User: The target is a conserved domain protein from Streptococcus parauberis, and the sequence may be only one domain of it.
Target sequence: MIKMRKLLISGAALTTSLGLMLISDTQTVVAEGQTPAVVAPGPVTGRQVIVTSNYRKDTTIMDIGIQLGADLQGGSQAKINLLDANKQVINTIDYTLASGQGKMTAWFDMKGYPAGQYSIQVTISDRKGNETVEADPFTYPLN
The binder is an antibody Fv, VH plus VL, with each chain numbered straight through from its first residue.
Starting design: VH: EVQLVESGGGLVQPGGSLRLSCAASGFTFSDYHMSWVRQAPGKGLEWVSLIFYFDFTIYADSVKGRFIISRDNSKNTLYLQMNSLRAEDTAVYYCARIGPPPSMDVWGQGTTVTVSS VL: DIQLTQSPSFLSASVGDRVTITCRASQGFNKLLAWYQQKPGKAPKLLIYGTDKLQSGVPSRFSGSGSGTEFKLTISSLQPEDFATYYCQQFGQNYPATFGQGTRLEIK
How does the starting design sit?

Model: Everything here, structures and binding outcomes alike, is computed; nothing has been measured. In the model, VH does most of the work. In its second CDR, Phe52, Phe54, Phe56 and Ile58 lie along the target's strands and a nearby loop, touching residues such as Asp63, Gly65, Lys103 and Thr105, while the backbone of Thr57 hydrogen-bonds to target Lys103. VH His33 hydrogen-bonds to target Arg56 and Asp63. In the third CDR, the Gly99 backbone bonds to Arg56, and Pro100 and Pro102 rest on Thr59 and Trp107. VL adds Leu32 against Trp107, Gln93 against Ile93 and Asn94 against Tyr95. This design is the first reference.

User: Take VH Phe56Gly. What happens when that ring goes?

Model: This candidate comes out far behind in the prediction, so the reference stays. Phe56 lies against target Gly65, Ile66, Lys103 and Thr105. Glycine has no side chain to cover them, which may be the cost here, though the model settles on no reliable placement for it.

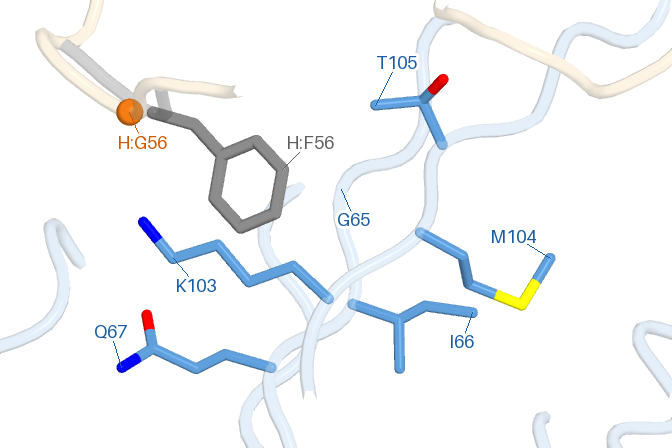
VH Phe56Gly laid onto the earlier design's pose, old side chain gray, new residue orange, and target residues including Gly65, Lys103 and Thr105 blue. In every panel, a dashed line is a polar contact in that particular model; a bond that most other predictions lack is treated as absent in the text.

User: What if the ring is kept, with VH Phe56Tyr, alongside VL Phe91Leu?

Model: The pair is less likely to bind, by the model, and is not carried forward. Tyrosine keeps the aromatic ring at 56 but adds a polar hydroxyl, perhaps unwelcome among those contacts. VL Phe91 makes only slight contact with target Trp107. Neither new residue is placed reliably, and the two effects can't be separated.

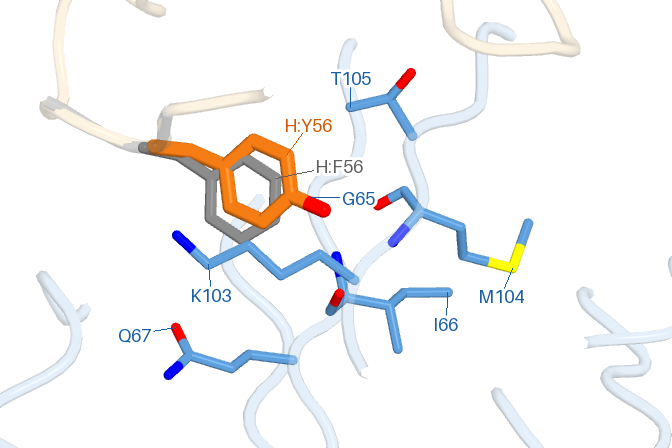
VH Phe56Tyr laid onto the earlier design's pose, near target Ile66, Lys103 and Met104.

User: Next is VH Gly99Asn, in the third CDR.

Model: The change is predicted to be harmless, roughly level with the reference, which stays in place. The Gly99 backbone bond to target Arg56 fades to slight contact as the pose shifts. In exchange, the VH Asp31 backbone bonds to Arg56, and Pro100 rests on Arg56 and Ile61. These gains may offset the loss.

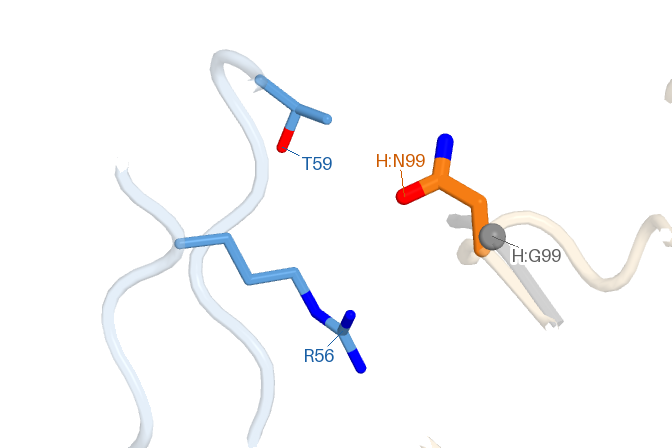
VH Gly99Asn with the old binder laid onto the new pose, near target Arg56 and Thr59.

User: And VH Pro100Lys, right beside it?

Model: It is favored by the calculation and becomes the new reference. Pro100 only rests on target Thr59. Lys100 keeps that contact and adds a backbone hydrogen bond to Arg56, a side-chain bond to the backbone of Lys57 and a salt bridge with Asp58. A positive charge plausibly suits the acidic Asp58.

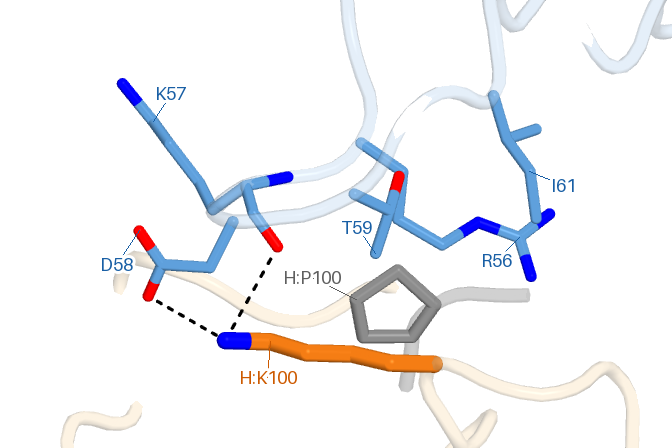
VH Pro100Lys, with target Arg56, Lys57, Asp58 and Thr59.

User: Now VH Phe54Tyr together with VL Leu32Thr.

Model: The calculation strongly disfavors this pair, and the reference holds. Phe54 touches target Thr52, Ser53, Asn54 and Asp63, while VL Leu32 lies against Trp107. Threonine offers less greasy surface to that tryptophan, a possible part of the loss. Neither replacement has a dependable placement, so the blame can't be divided.

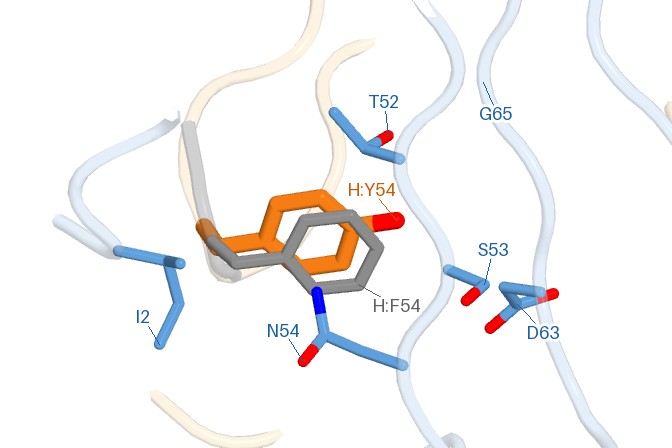
VH Phe54Tyr, near target Thr52, Asn54 and Asp63.

User: What about VH Asp31Gln with VH Lys100Tyr?

Model: The candidate falls behind in the prediction, leaving the reference unchanged. Asp31 sits close to target Asp58, a like charge, and Gln31 instead contacts Arg56, including through its backbone. Tyr100 meets Arg56, Ile61 and Asp63, with a hydrogen bond to Asp63, but the salt bridge to Asp58 is gone. Losing that charge pairing may matter. The pose also shifts, and His33 and Phe54 both lose contact with Asp63.

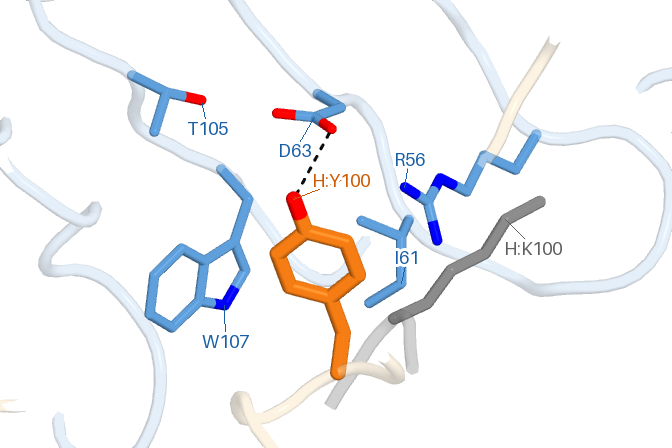
VH Lys100Tyr with the old binder laid onto the new pose, near target Arg56, Ile61 and Asp63.

User: Try VH Phe54Tyr again, this time with VH Pro102Gly.

Model: The two together are predicted to be very harmful, and they are dropped. In the reference, Phe54 keeps its contacts around target Asn54 and Asp63, and Pro102 lies against Ile61. Glycine gives up the proline's nonpolar surface, a plausible cost. Tyr54 has now appeared in two poor pairs, which raises suspicion without isolating it.

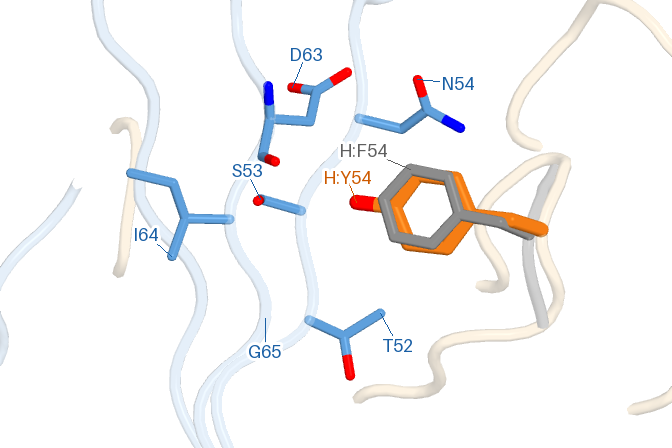
VH Phe54Tyr laid onto the earlier design's pose, near target Asn54, Asp63 and Ile64.

User: Then VH Lys100Asn with VL Tyr95His.

Model: This candidate is far less likely to bind, by the model, and the reference remains. Asn100 hydrogen-bonds to target Thr59 but loses the links to Arg56, Lys57 and Asp58; being uncharged, it can't replace the salt bridge. VL Tyr95 gives up its backbone bond to Thr105 when it becomes histidine. Either loss could contribute.

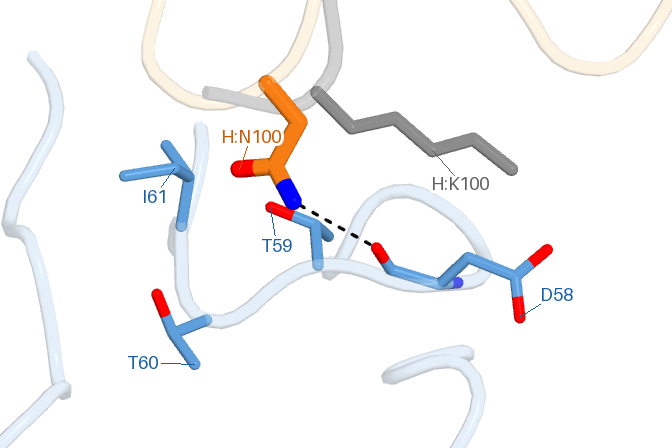
VH Lys100Asn with the old binder laid onto the new pose, near target Asp58, Thr59 and Ile61.

User: How does VH Ile58Val fare, a small trim in the second CDR?

Model: Even this trim is predicted to diminish binding, and it isn't kept. Ile58 touches target Lys103, Met104 and Thr105; Val58 keeps only Lys103. The shorter side chain probably reaches less of the strand.

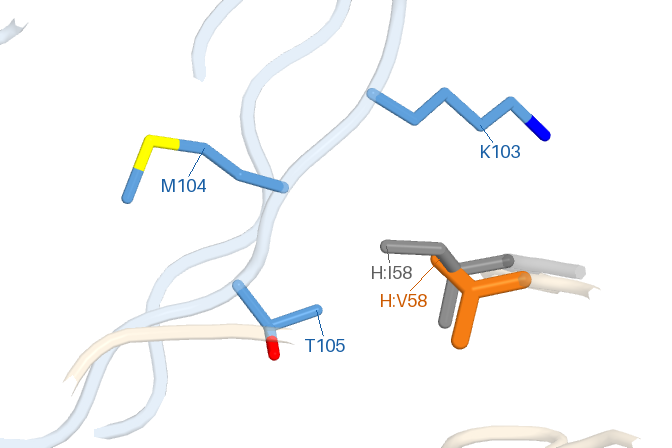
VH Ile58Val, with target Lys103, Met104 and Thr105.

User: Now VH Phe56Leu with VH Thr57Ser.

Model: It comes out far behind, so the reference stands. Leucine is greasy but lacks the flat aromatic face of Phe56, which may matter at this spot. Thr57 hydrogen-bonds to target Lys103 through both backbone and side chain. The model is unsure where either new residue goes, and the pair hides their separate effects.

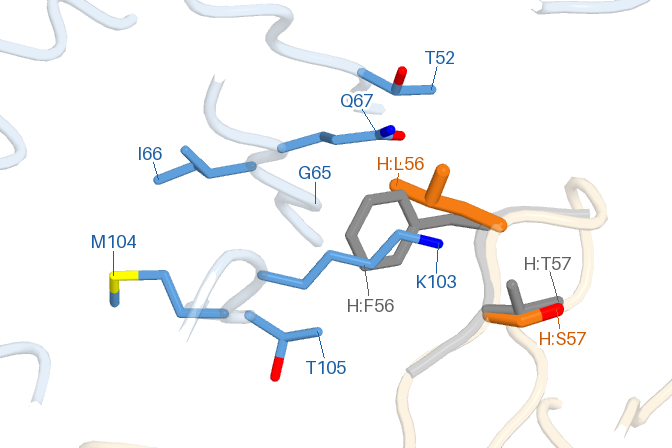
VH Phe56Leu and Thr57Ser laid onto the earlier design's pose, near target Gly65, Lys103 and Thr105.

User: Back to position 58, with VH Ile58Leu.

Model: The calculation disfavors it heavily, and the reference is unchanged. Leu58 still meets target Lys103 and Thr105 but loses Met104, as Val58 did. Leucine is as large as isoleucine, so size alone can't be the answer; the side chain's shape probably counts too.

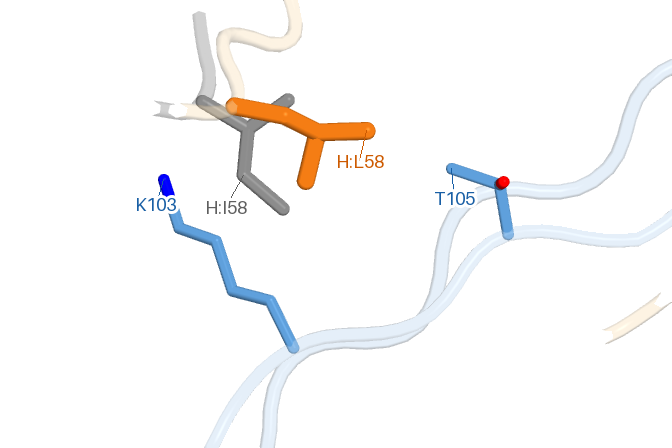
VH Ile58Leu with the old binder laid onto the new pose, near target Lys103 and Thr105.

User: What does VH Phe52Gly do?

Model: It is predicted to be severely harmful, and it is set aside. Phe52 lies against target Asp63, Ile64 and Thr105. Glycine leaves those contacts without a side chain, a likely reason for the drop, although its own placement is uncertain.

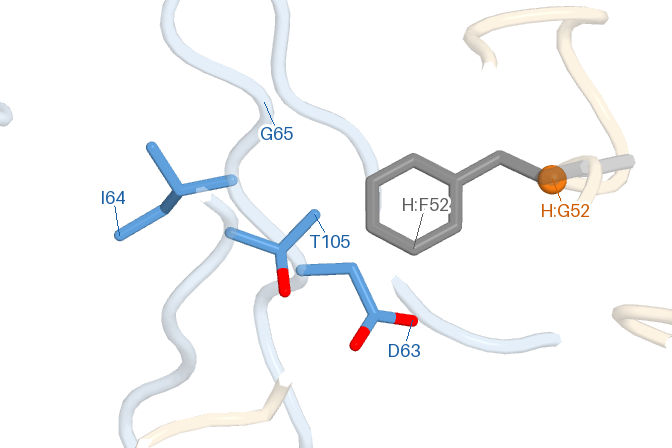
VH Phe52Gly laid onto the earlier design's pose, near target Asp63, Ile64 and Thr105.

User: And VH Phe52Ser combined with VH Pro101Asp?

Model: This pair is predicted to boost binding by a large margin and becomes the new reference. Ser52 keeps only target Thr105, and position 101 has no steady target contact before or after. The pose shifts: His33 now hydrogen-bonds to Arg56 and lies against Arg56 and Trp107, while some contacts of His33, Tyr53 and Phe54 disappear. These exchanges don't clearly explain so large a gain, nor show which change drives it.

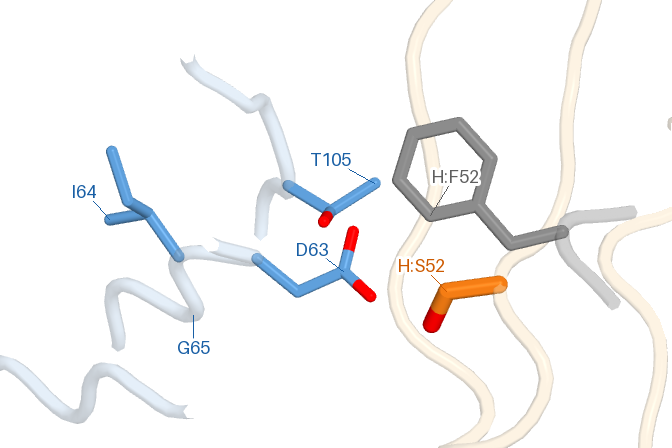
VH Phe52Ser, near target Asp63, Ile64 and Thr105.

User: With that background, revisit VH Phe56Gly.

Model: This time it is favored by the calculation and becomes the reference. Phe56 touches six target residues, from Gly65 to Thr105, and Gly56 keeps only slight contact with three. Yet neighbouring Thr57 gains backbone and side-chain bonds to Gln101 and backbone pairing with Lys103. Removing the bulk may let Thr57 settle there. The same change fails in the starting design, so its value depends on the surroundings.

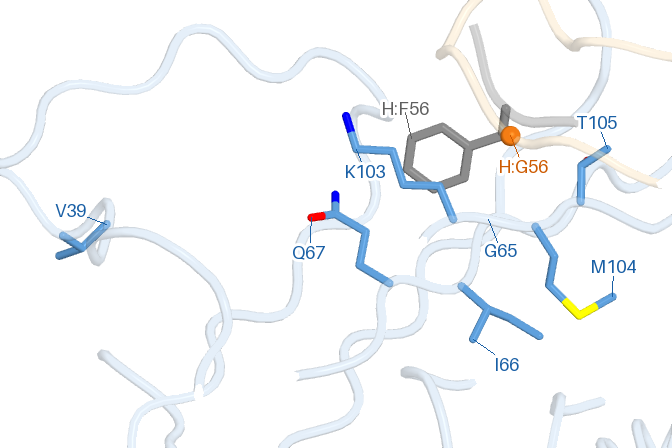
VH Phe56Gly, with target Gly65, Ile66, Lys103 and Met104.

User: Turning to VL, what about Gly92Ser with Gln93Arg?

Model: The pair lands about level with the reference, which is retained. Ser92 loses the backbone bond to target Trp107, while Arg93 gains hydrogen bonds to Asn91 and the backbone of Thr92, keeps Ile93 and gives up Phe108. New polar contacts may balance what is lost.

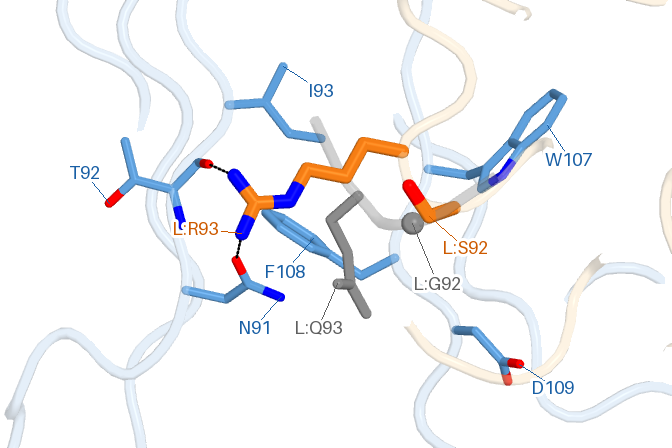
VL Gly92Ser and Gln93Arg, near target Asn91, Thr92, Ile93 and Trp107.

User: Now VH Gly56His, again with VL Gln93Arg.

Model: It is less likely to bind, by the model, and goes no further. His56 regains broad contact and bonds to the backbones of target Ile66 and Met104. But VH His33 loses its bond to Arg56, and Thr57 loses its backbone pairing with Lys103. Bulk at 56 may disturb its neighbours. Arg93 finds no steady contact here, so its part is unclear.

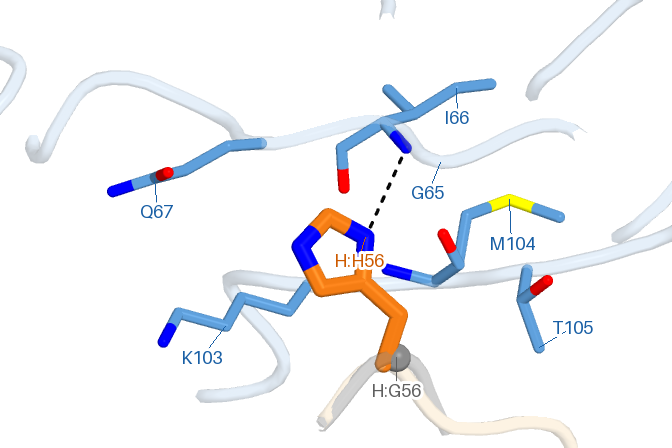
VH Gly56His, with target Ile66, Lys103, Met104 and Thr105.

User: And VL Gly92Leu?

Model: The model sees essentially no difference, and the reference stays. Leu92 swaps the backbone bond to target Trp107 for slight contact. Since serine at 92 also appears in a level result, that bond may be worth little.

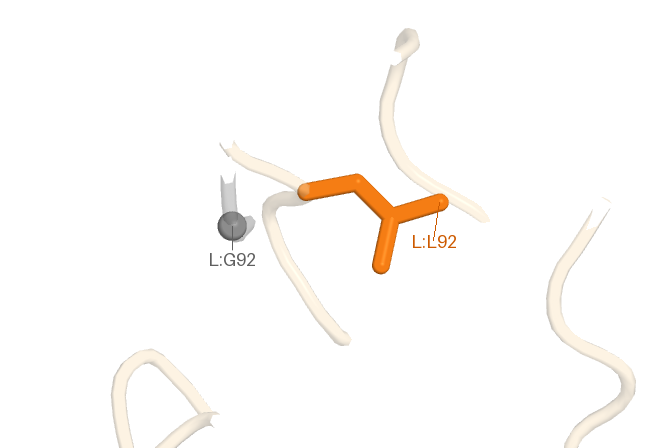
VL Gly92Leu, with no target residue close enough to be drawn.

User: Which design is the overall best, and what does this target want from a binder?

Model: The best is the reference carrying VH Phe52Ser, Phe56Gly, Pro100Lys and Pro101Asp, predicted to bind far better than the start.
Final design: VH: EVQLVESGGGLVQPGGSLRLSCAASGFTFSDYHMSWVRQAPGKGLEWVSLISYFDGTIYADSVKGRFIISRDNSKNTLYLQMNSLRAEDTAVYYCARIGKDPSMDVWGQGTTVTVSS VL: DIQLTQSPSFLSASVGDRVTITCRASQGFNKLLAWYQQKPGKAPKLLIYGTDKLQSGVPSRFSGSGSGTEFKLTISSLQPEDFATYYCQQFGQNYPATFGQGTRLEIK

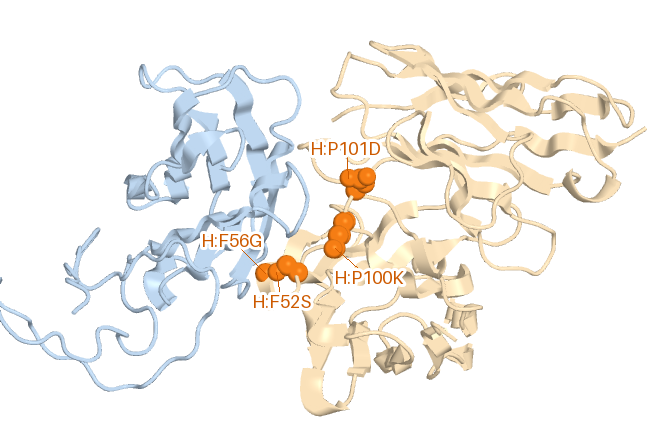
The whole final complex, target pale blue and binder pale orange, with the side chains that differ from the start as orange spheres.

The predictions favor a VH-led interface. Thr57 bonds to target Gln101 and Lys103, and His33 to Arg56 and Asp63. At 56, small is best once 52 and 101 have changed; in the starting design, phenylalanine is better there. At 52, serine succeeds alongside Asp101, while glycine fails in the earlier background. Ile58 is best left alone: valine and leucine both lose ground, though they were tried before the pose shifted, and it now rests on Tyr95.

Position 100 favors lysine. Its salt bridge to Asp58 appears when it is introduced, but in the final model only its backbone bond to Arg56 remains. Tyrosine and asparagine do worse there, each with a partner change. Nonpolar Phe54 and Pro102 lie against the strands, and their replacements fare badly, though never alone. In VL, Leu32 and Phe91 are also best kept, with the same doubt, while 92 tolerates change. The things to avoid are trimming or reshaping Ile58, putting bulk back at 56, and assuming that a change which fails in one background must fail in another.